# An antibody Fv against a Bacillota Nudix hydrolase

The target is a Nudix hydrolase domain-containing protein from Bacillota.

Target sequence: MKYIMMNMVRILNGSQVVVLDKKKKWGWEGLTFPGGKVEPNESFVDAAIREVKEETNLDINKLVLNGVIQWVDLTRDETQVGLLYTTKNVNGKLVEENREGKLFWCDYNEFIDMDGKSDSMADILTIFNGENTEIVKYYENDKEVKKTILSRNEG

Starting Fv, numbered sequentially along each chain: VH: QVQLVQSGAEVKKPGASVKVSCKGSGYTFDDYDIHWVRQAPGQRLEWIGEIDPESGFAYYNQKFKGRVTLTVDISASTAYMELSSLRSEDTAVYYCARFELLRKSEPAFDVWGQGTLVTVSS VL: DVVMTQSPLSLPVTPGEPASISCRSSQSLLYFWGYGYLNWYLQKPGQSPQLLIYGISKRLSGVPDRFSGSGSGTDFTLKISRVEAEDVGVYYCMQATGKVDTFGQGTKVEIK

Computed backbone of the complex, before any changes:
């Protein structure tokens, strides 16, 4: 089993969130949040801060871990693990475009109601909104065959 | 038939600029990014940058940033690479290539131009 | 930048014999959904590069099945099960998963 550690950061400034409109040519197309791969010898938080700086030109700190999502590829015996962070501490001017797509500030409630979010974004948002702490999605031949959810619900 | 046809060979003096064109045909030009790659004599292929024709956004190899400008003319289905402040080490064959997502998920340069020799000599 | 290192740089082969070209990356090329953006190109004498293998192991339509790609992470291989005279040229691996697309040094395959 090979594991790839990834991050995603919900960057908030008041009622606004940073949105990446990811181009189909880089896979996982549609509206999403900035993020990327954890590199060797990096802490998870340092990787998230680095990816945000590289992708958006924004400086962030005081990240809060909201939970984790896994994409388990049963055919290739590989797992991608997404560490989901929120920060409200952001400085700098957002670039309008990078290699992966277009970036913009968007009202958070408007973003929640928008069509065209990337695959899994609906599940990811349940972790960001505090409903769930962990989601695992299982794939065979590139099709989701099972999903397990760990709710934050304390009954 | 998908083709990329480049402008002809150029001979330039150091300090000059060169502008190479790349005309696409047989496909919807603004649906695909155009990449630029060069090959100096006896050297490996070296990626210069890319441009998204739809938005006009260009992304450059840092090695060339400040000296290279990528542009497109959608109405002419033509991409351009301009390299300024030429040096003798810029002598190379310059290629354009179309970026494609094969099988809807796998990126590759599926179509290449014929190449444009740029010679920089004093 | 991700450095791509090919081995060998020169590969004289006898027609009908197998050939194997190694490509190593300085960083893992594993990407989201397990797809690596590792491609193999052949540049025949006097020609532009042409795509042979994409997505590590997938042959472009029209590429003979004697060509096969494999690998993961940092180690990748192109194999030619039986080399033919038309296979001569320089083979390049290329990665496109980072900030800069990078090519290996090339492997010159020639008939001995």
């Amino acid at each position: 089993m090979k594991y790839i550690m990834m991050n995603m950061v919900r960057i908030l400034n008041g009622s606004q969130v940073v949105v990446l409109d990811k181009k189909k040519k880089w896979g996982w197309e549609g509206l999403t949040f900035p993020g990327g791969k954890v590199e060797p010898n990096e802490s998870f938080v340092d990787a998230a801060i680095r990816e945000v700086k590289e992708e958006t030109n924004l400086d962030i700190n005081k990240l809060v871990l909201n939970g984790v999502i896994q994409w388990v590829d049963l055919t290739r015996d590989e797992t991608q693990v997404g560490l989901l962070y929120t920060t409200k501490n952001v400085n700098g001017k957002l670039v309008e475009e990078n290699r992966e797509g277009k970036l913009f500030w968007c009202d958070y409630n408007e973003f929640i109601d928008m069509d065209g979010k990337s695959d899994s974004m609906a599940d990811i948002l349940t972790i960001f909104n505090g409903e769930n702490t962990e989601i695992v999605k299982y794939y065979e031949n590139d099709k989701e065959v099972k999903k397990t959810i760990l709710s934050r619900n304390e009954g | 038939q998908v083709q990329l046809v480049q402008s002809g060979a150029e001979v330039k003096k150091p300090g000059a600029s060169v502008k190479v064109s790349c005309k696409g045909s047989g496909y919807t030009f603004d649906d695909y990014d155009i990449h630029w790659v060069r090959q100096a004599p006896g050297q490996r292929l070296e990626w210069i940058g890319e441009i998204d024709p739809e938005s006009g956004f260009a992304y450059y190899n840092q090695k060339f940033k400040g000296r290279v400008t990528l542009t497109v003319d959608i109405s002419a289905s033509t991409a351009y690479m301009e390299l300024s402040s030429l040096r003798s080490e810029d002598t190379a064959v310059y290629y354009c290539a179309r970026f494609e997502l094969l099988r809807k998920s796998e990126p590759a340069f599926d179509v290449w131009g014929q190449g444009t020799l740029v010679t920089v000599s004093s | 930048d991700v450095v791509m290192t090919q081995s060998p740089l020169s590969l004289p082969v006898t027609p009908g014999e197998p050939a194997s070209i190694s490509c190593r990356s300085s960083q893992s090329l594993l990407y989201f959904w397990g797809y690596g953006y590792l491609n193999w190109y052949l540049q025949k004498p006097g020609q532009s590069p042409q795509l042979l293998i994409y997505g590590i192991s997938k042959r472009l339509s029209g590429v003979p099945d004697r060509f096969s790609g494999s690998g993961s992470g940092t180690d990748f291989t192109l194999k030619i099960s039986r080399v033919e005279a038309e296979d001569v040229g320089v083979y390049y691996c290329m990665q496109a998963t980072g900030k800069v697309d990078t090519f290996g040094q090339g492997t010159k395959v020639e008939i001995k």

All structures and outcomes described here are computed predictions, untested by experiment.

## CDR-L1 and the neighbouring loops

The first design makes the change VL Gly34Glu in CDR-L1, where the glycine has no lasting contact with the target. Predicted binding is weaker. The glutamate only grazes target Met6 and Trp26, the binder shifts, and VL Trp33 loses target Tyr139. The loop may need the small size or backbone freedom of glycine, which stays.

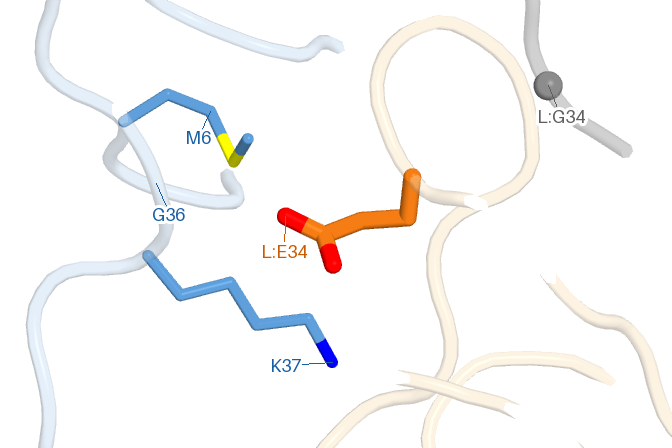
VL Gly34Glu near target Met6, Gly36 and Lys37, with the superimposed old residue gray, the new one orange and target residues blue. Only one of the repeated predictions is pictured each time, with dashes for its possible hydrogen bonds; only those that persist from model to model count as bonds in the text.

VL Phe32Leu replaces a ring that rests against target Trp28, Trp71 and Gln80. Computed binding is about the same, and the change is not kept. Leucine retains both tryptophans and exchanges target Gln80 for Asp73 and Tyr139, suggesting that an aliphatic side chain can also cover this patch.

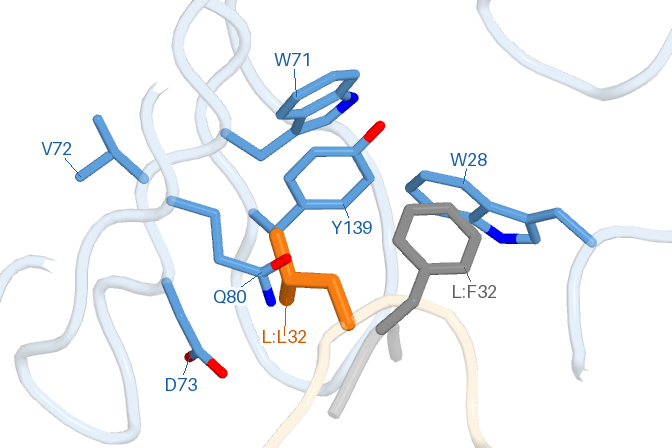
VL Phe32Leu among target Trp28, Trp71, Asp73, Gln80 and Tyr139.

VH Phe99Glu + VH Leu101Gln + VL Phe32His alters that same ring and two CDR-H3 residues: VH Phe99, which lies against target Lys25, and VH Leu101, which touches target Lys24 and Lys25. The modelled interaction gets weaker, so the starting sequence remains the working design. No reliable pose emerges to explain this, although making three hydrophobic contacts polar plausibly costs packing.

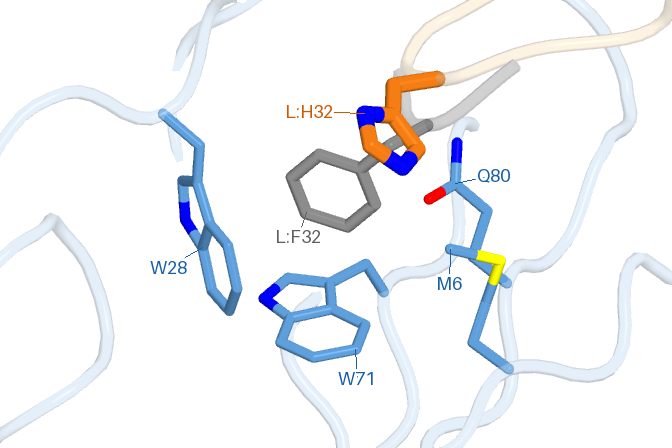
VL Phe32His, laid onto the earlier pose, beside target Met6, Trp28, Trp71 and Gln80.

VH Asp33Glu + VL Leu30Ser + VL Gly98Pro spans CDR-H1, L1 and L3. The aspartate forms a salt bridge with target Lys25, the leucine touches target Ile4 and Glu78, and the glycine backbone hydrogen-bonds to target Arg99. Predicted binding is stronger, and all three changes enter the working design.

The longer glutamate bridges both target Lys23 and Lys25, serine hydrogen-bonds to target Glu78, and proline sits against target Trp26 and Glu100. VL Thr97 now supplies a backbone bond to target Arg99. Each change could help, but their contributions cannot be separated.

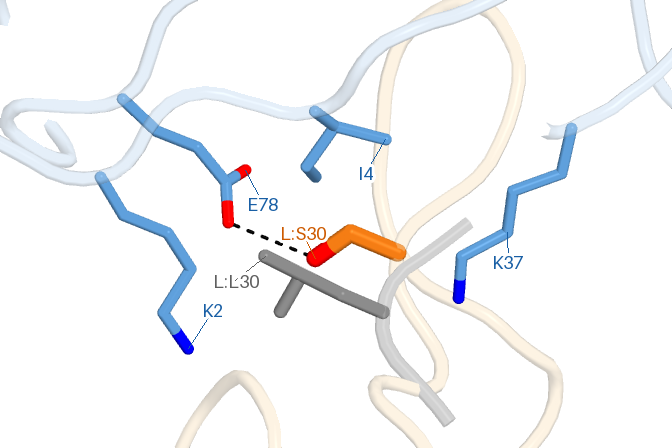
VL Leu30Ser near target Ile4, Lys37 and Glu78.

## The aromatic patch and the Lys24–Gly27 segment

VL Trp33Phe shrinks a ring that now contacts target Trp28, Trp71, Asp73 and Tyr139. Predicted binding is essentially unchanged, and tryptophan stays. Phenylalanine keeps target Trp28 and Tyr139 while neighbouring VL Phe32 picks up target Asp73, which may offset the lost surface.

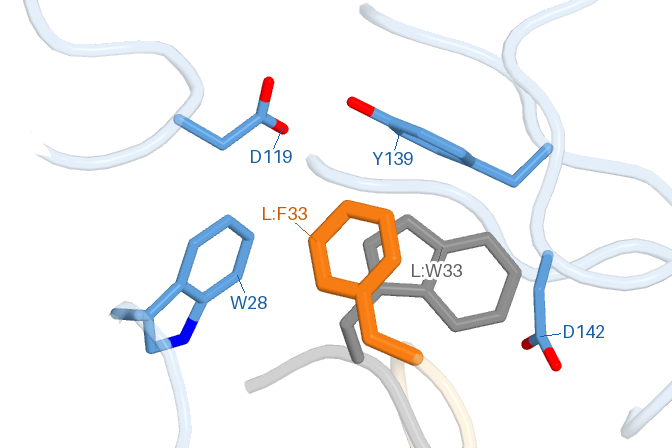
VL Trp33Phe beside target Trp28, Tyr139 and Asp142.

VH Leu101Val shortens the side chain lying against target Lys24 and Lys25. Computed binding goes down, and leucine is retained. Valine still touches both lysines, but the backbone hydrogen bond from VH Lys104 to target Lys24 disappears. Branching closer to the main chain may disturb the shape of CDR-H3.

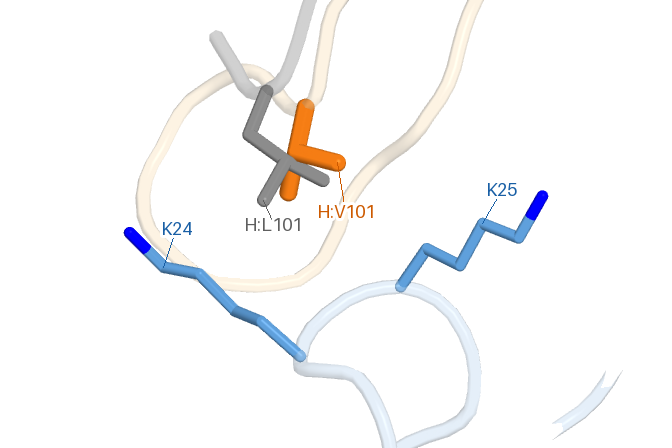
VH Leu101Val with target Lys24 and Lys25.

VL Tyr31Arg replaces a tyrosine that only brushes target Lys25, Trp26 and Gly27. The result is a predicted gain, and arginine is carried forward. It too makes only glancing contact, with those residues and target Lys24, so the contacts do not explain the improvement.

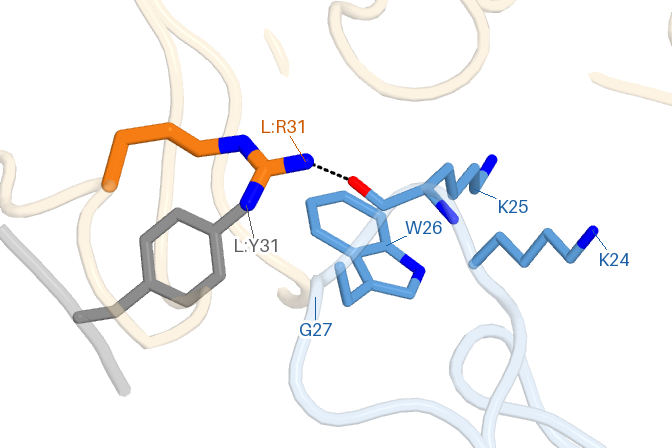
VL Tyr31Arg alongside target Lys24, Lys25, Trp26 and Gly27.

VL Trp33Phe is tried again, now with VL Arg31 present and the tryptophan against target Trp28, Trp71, Gln80 and Tyr139. The modelled interaction gets stronger, and phenylalanine joins the working design. Its ring settles on target Trp71, Glu78, Thr79 and Gln80, while VL Phe32 gains a backbone hydrogen bond to target Trp28. The arginine probably lets the loop seat differently, so a change that is neutral in one background can help in another.

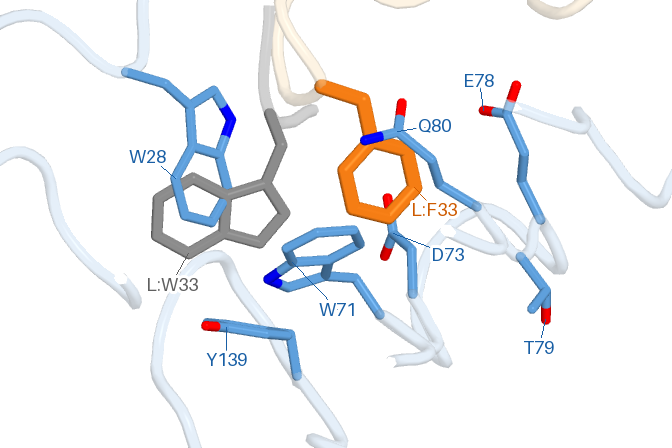
VL Trp33Phe among target Trp28, Trp71, Glu78, Thr79, Gln80 and Tyr139.

## Around target Lys25 and Glu97

VH Phe99Met exchanges the ring on target Lys25 for a flexible hydrophobic chain. Predicted binding is weaker, and the ring stays. Methionine hardly reaches the lysine, although VH Pro107 moves against it. VL Arg31 also loses the hydrogen bond it makes to the target Lys25 backbone in the working design. A flat ring seems to support the lysine's hydrocarbon stem better.

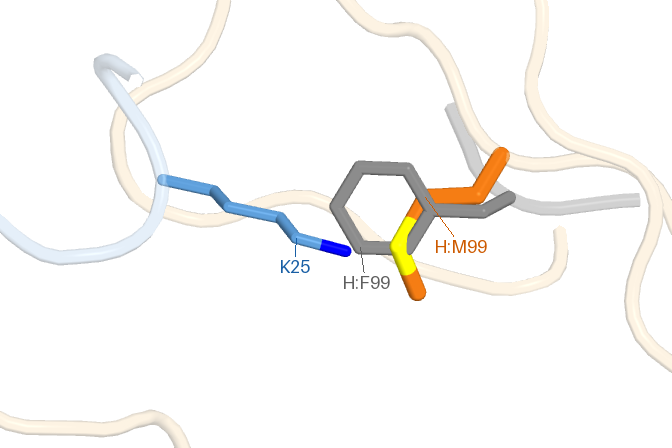
VH Phe99Met next to target Lys25.

VH Ser55His + VH Phe99Gln + VL Arg31Asp replaces a CDR-H2 serine hydrogen-bonded to target Glu97, along with the ring and arginine that hold target Lys25. A large predicted loss follows, and none is kept. Histidine lies against target Lys102 instead, glutamine scarcely meets target Lys25, and aspartate only skims target Trp28. Giving up several contacts at once is the likely cause.

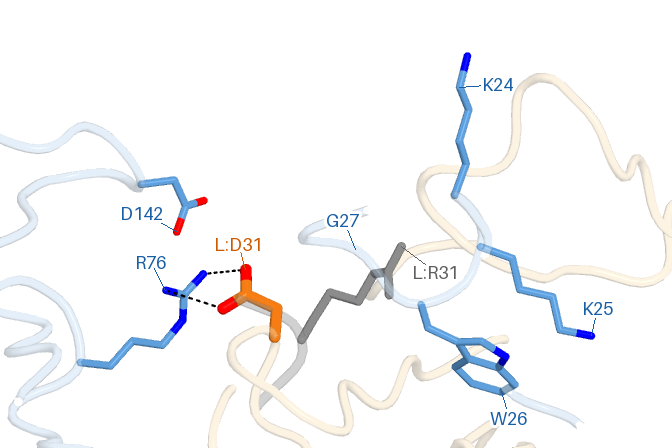
VL Arg31Asp with target Lys24 to Gly27, Arg76 and Asp142.

VL Arg31Leu changes only the arginine bonded to the target Lys25 backbone. Computed binding drops, so arginine remains. Leucine has no side-chain hydrogen-bond donor and sits loosely by target Arg76 and Glu78, while VL Phe32 loses its backbone bond to target Trp28. This suggests that arginine helps position the surrounding loop.

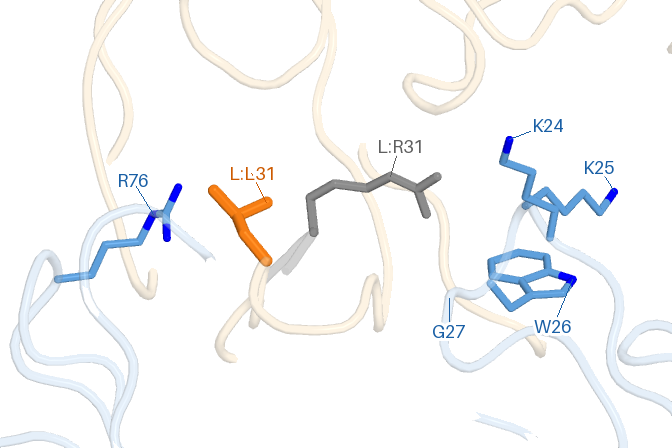
VL Arg31Leu with target Lys24 to Gly27 and Arg76.

VH Ser55Arg puts a positive charge where serine hydrogen-bonds to target Glu97. The modelled interaction weakens, and serine is kept. Arginine does form a salt bridge with that glutamate, but it also comes close to target Lys23 and Lys102. Repulsion from these lysines may outweigh the new ion pair.

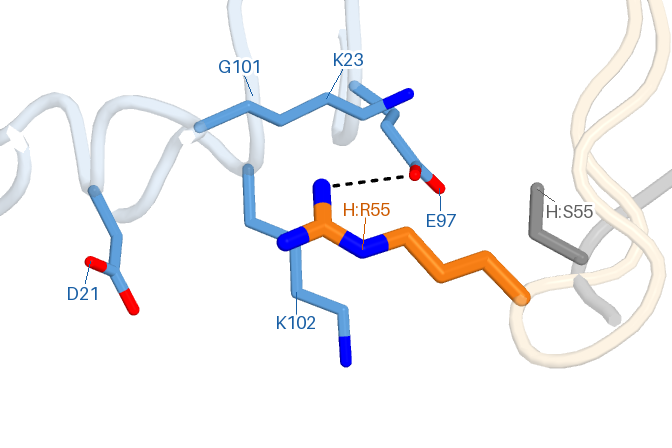
VH Ser55Arg near target Lys23, Glu97 and Lys102.

## The CDR-L1 rings and the VH contacts

VH Leu101Val + VL Phe33Thr + VL Tyr35Arg alters three packing residues. The leucine touches target Lys24 and Lys25, the phenylalanine target Trp71 and Glu78 to Gln80, and the tyrosine target Ile4 and Gln80. Predicted binding is much weaker, and the working design stands. The binder moves, leaving threonine on target Met6 and the valine and new arginine without stable partners. Losing two rings may unseat CDR-L1, though the valine is also unfavourable alone in an earlier background.

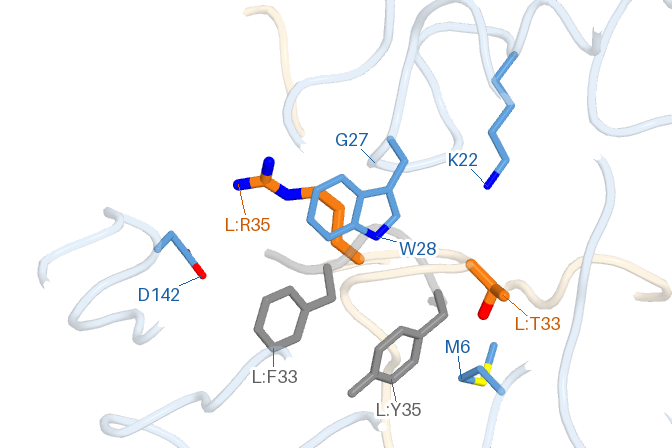
VL Phe33Thr + VL Tyr35Arg with target Met6, Lys22, Gly27, Trp28 and Asp142.

VL Phe33Ser removes just the ring on target Trp71 and Glu78 to Gln80. Computed binding falls sharply, and the change is discarded. In the displaced pose, serine lightly touches target Lys22, Trp26 and Glu100, and the hydrogen bonds of VL Arg31 and even VH Ser55 are lost. Since tryptophan also serves here, a large hydrophobic side chain appears to anchor the Fv's orientation.

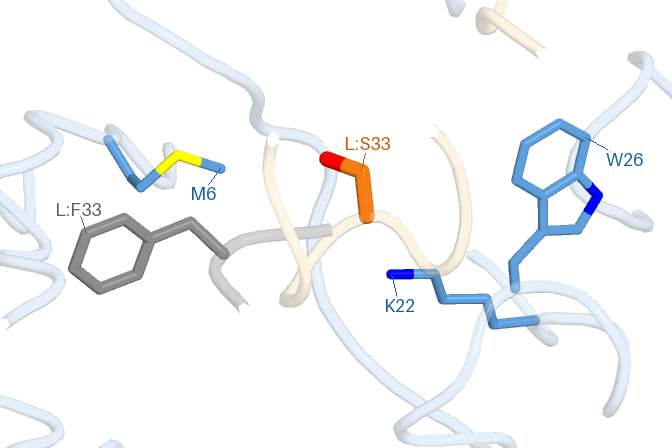
VL Phe33Ser near target Met6, Lys22 and Trp26.

VH Ser55Gly + VL Arg31Lys + VL Tyr37Arg changes the hydrogen-bond partners of target Glu97 and Lys25, plus a tyrosine resting on target Trp26. The predicted loss is large, and all three are set aside. Glycine makes no persistent contact, lysine lies against the like-charged target Arg76, and the new arginine hardly meets target Trp26. Positive charge alone does not seem to reproduce the role of VL Arg31, but no single change can be blamed.

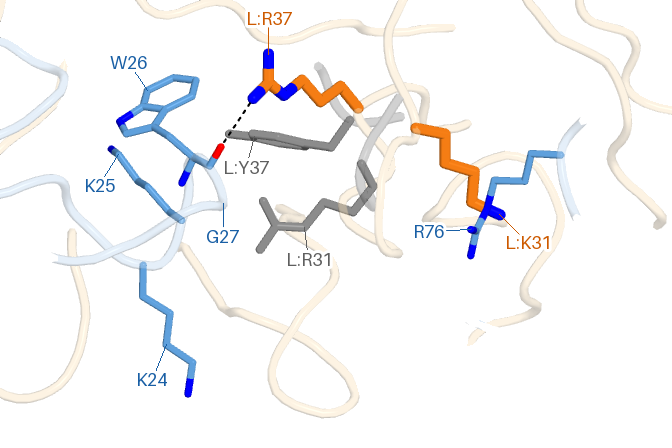
VL Arg31Lys + VL Tyr37Arg with target Lys24 to Gly27 and Arg76.

In VH Phe57Leu + VH Ser105Thr + VL Phe32Leu, the original VH ring covers target Glu97 and Asn98, and the serine has no regular partner. The VL residue touches target Trp28, Asp73, Tyr139 and Asp142. The modelled interaction gets far weaker, and nothing is adopted. VH Leu57 keeps only target Glu97, threonine remains unengaged, and VL Leu32 just grazes target Trp28 and Gln80. Although neutral earlier, leucine at VL 32 may suit the reseated loop less well, or the VH changes may be responsible.

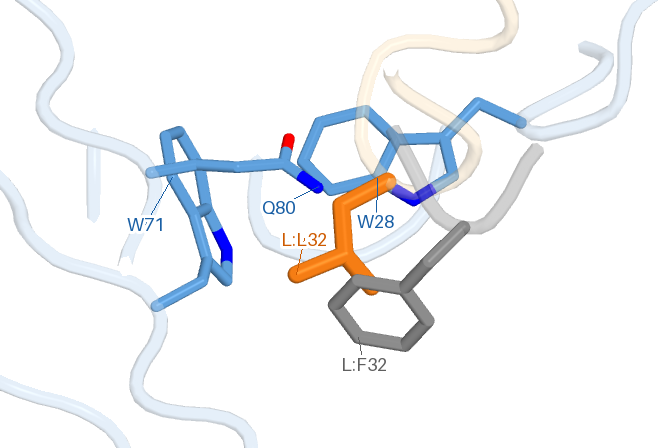
VL Phe32Leu beside target Trp28, Trp71 and Gln80.

VH Glu33Pro + VH Asp52Asn + VL Ser30Leu replaces the glutamate bridging target Lys23 and Lys25, an aspartate near the like-charged target Glu97, and a serine now only brushing target Glu78. Computed binding goes down steeply, and the changes are dropped. Proline has no steady partner, asparagine scarcely touches target Glu97, and leucine packs against target Ile4 and Gln80. The missing salt bridges probably outweigh any added packing or relief of repulsion.

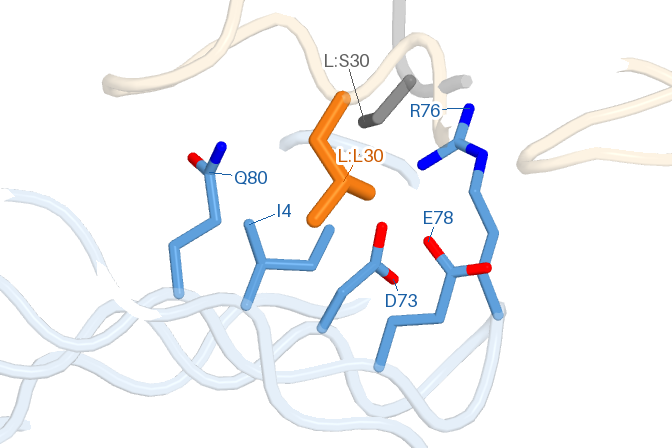
VL Ser30Leu with target Ile4, Asp73, Arg76, Glu78 and Gln80.

## The whole interface

The best design carries VH Asp33Glu + VL Leu30Ser + VL Tyr31Arg + VL Trp33Phe + VL Gly98Pro. Its predicted binding is far stronger than that of the starting Fv, and its interface is modelled with confidence.

Final sequence: VH: QVQLVQSGAEVKKPGASVKVSCKGSGYTFDDYEIHWVRQAPGQRLEWIGEIDPESGFAYYNQKFKGRVTLTVDISASTAYMELSSLRSEDTAVYYCARFELLRKSEPAFDVWGQGTLVTVSS VL: DVVMTQSPLSLPVTPGEPASISCRSSQSLSRFFGYGYLNWYLQKPGQSPQLLIYGISKRLSGVPDRFSGSGSGTDFTLKISRVEAEDVGVYYCMQATPKVDTFGQGTKVEIK

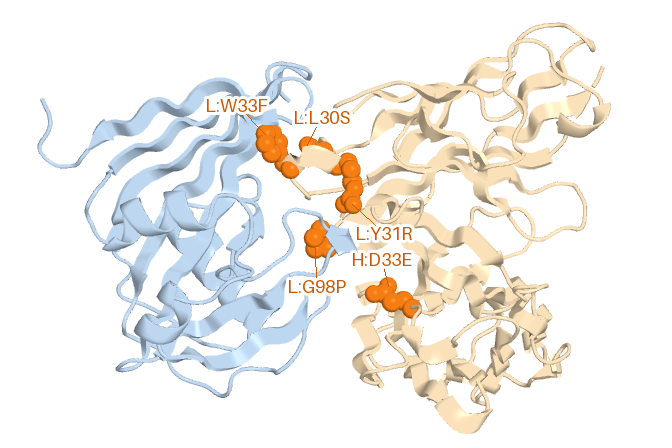
The final complex, with the target pale blue, the binder pale orange and side chains that differ from the start as orange spheres.

The predictions favor a binder that engages target Lys25 in several ways: acids at VH 33 and 50 for its charge, phenylalanine at VH 99 and leucine at VH 101 for packing, and arginine at VL 31 for its backbone. They also favor CDR-L1 rings, most clearly phenylalanine at VL 33 against target Trp71. Support for VL Phe32, Tyr35 and Tyr37 comes only from combined changes, as it does for VH Glu33, VL Ser30 and VL Pro98.

Beside target Glu97, a small hydrogen-bonding residue is preferred at VH 55. Target Arg99 is held by VH Trp47, VH Tyr59, VH Glu50 and VL Asp101, none of which is varied.

The models disfavor small polar residues at VL 33, glutamate in place of VL Gly34, trimming the hydrophobic CDR-H3 contacts, and adding a positive charge that reaches target Glu97 only by approaching the lysines around it.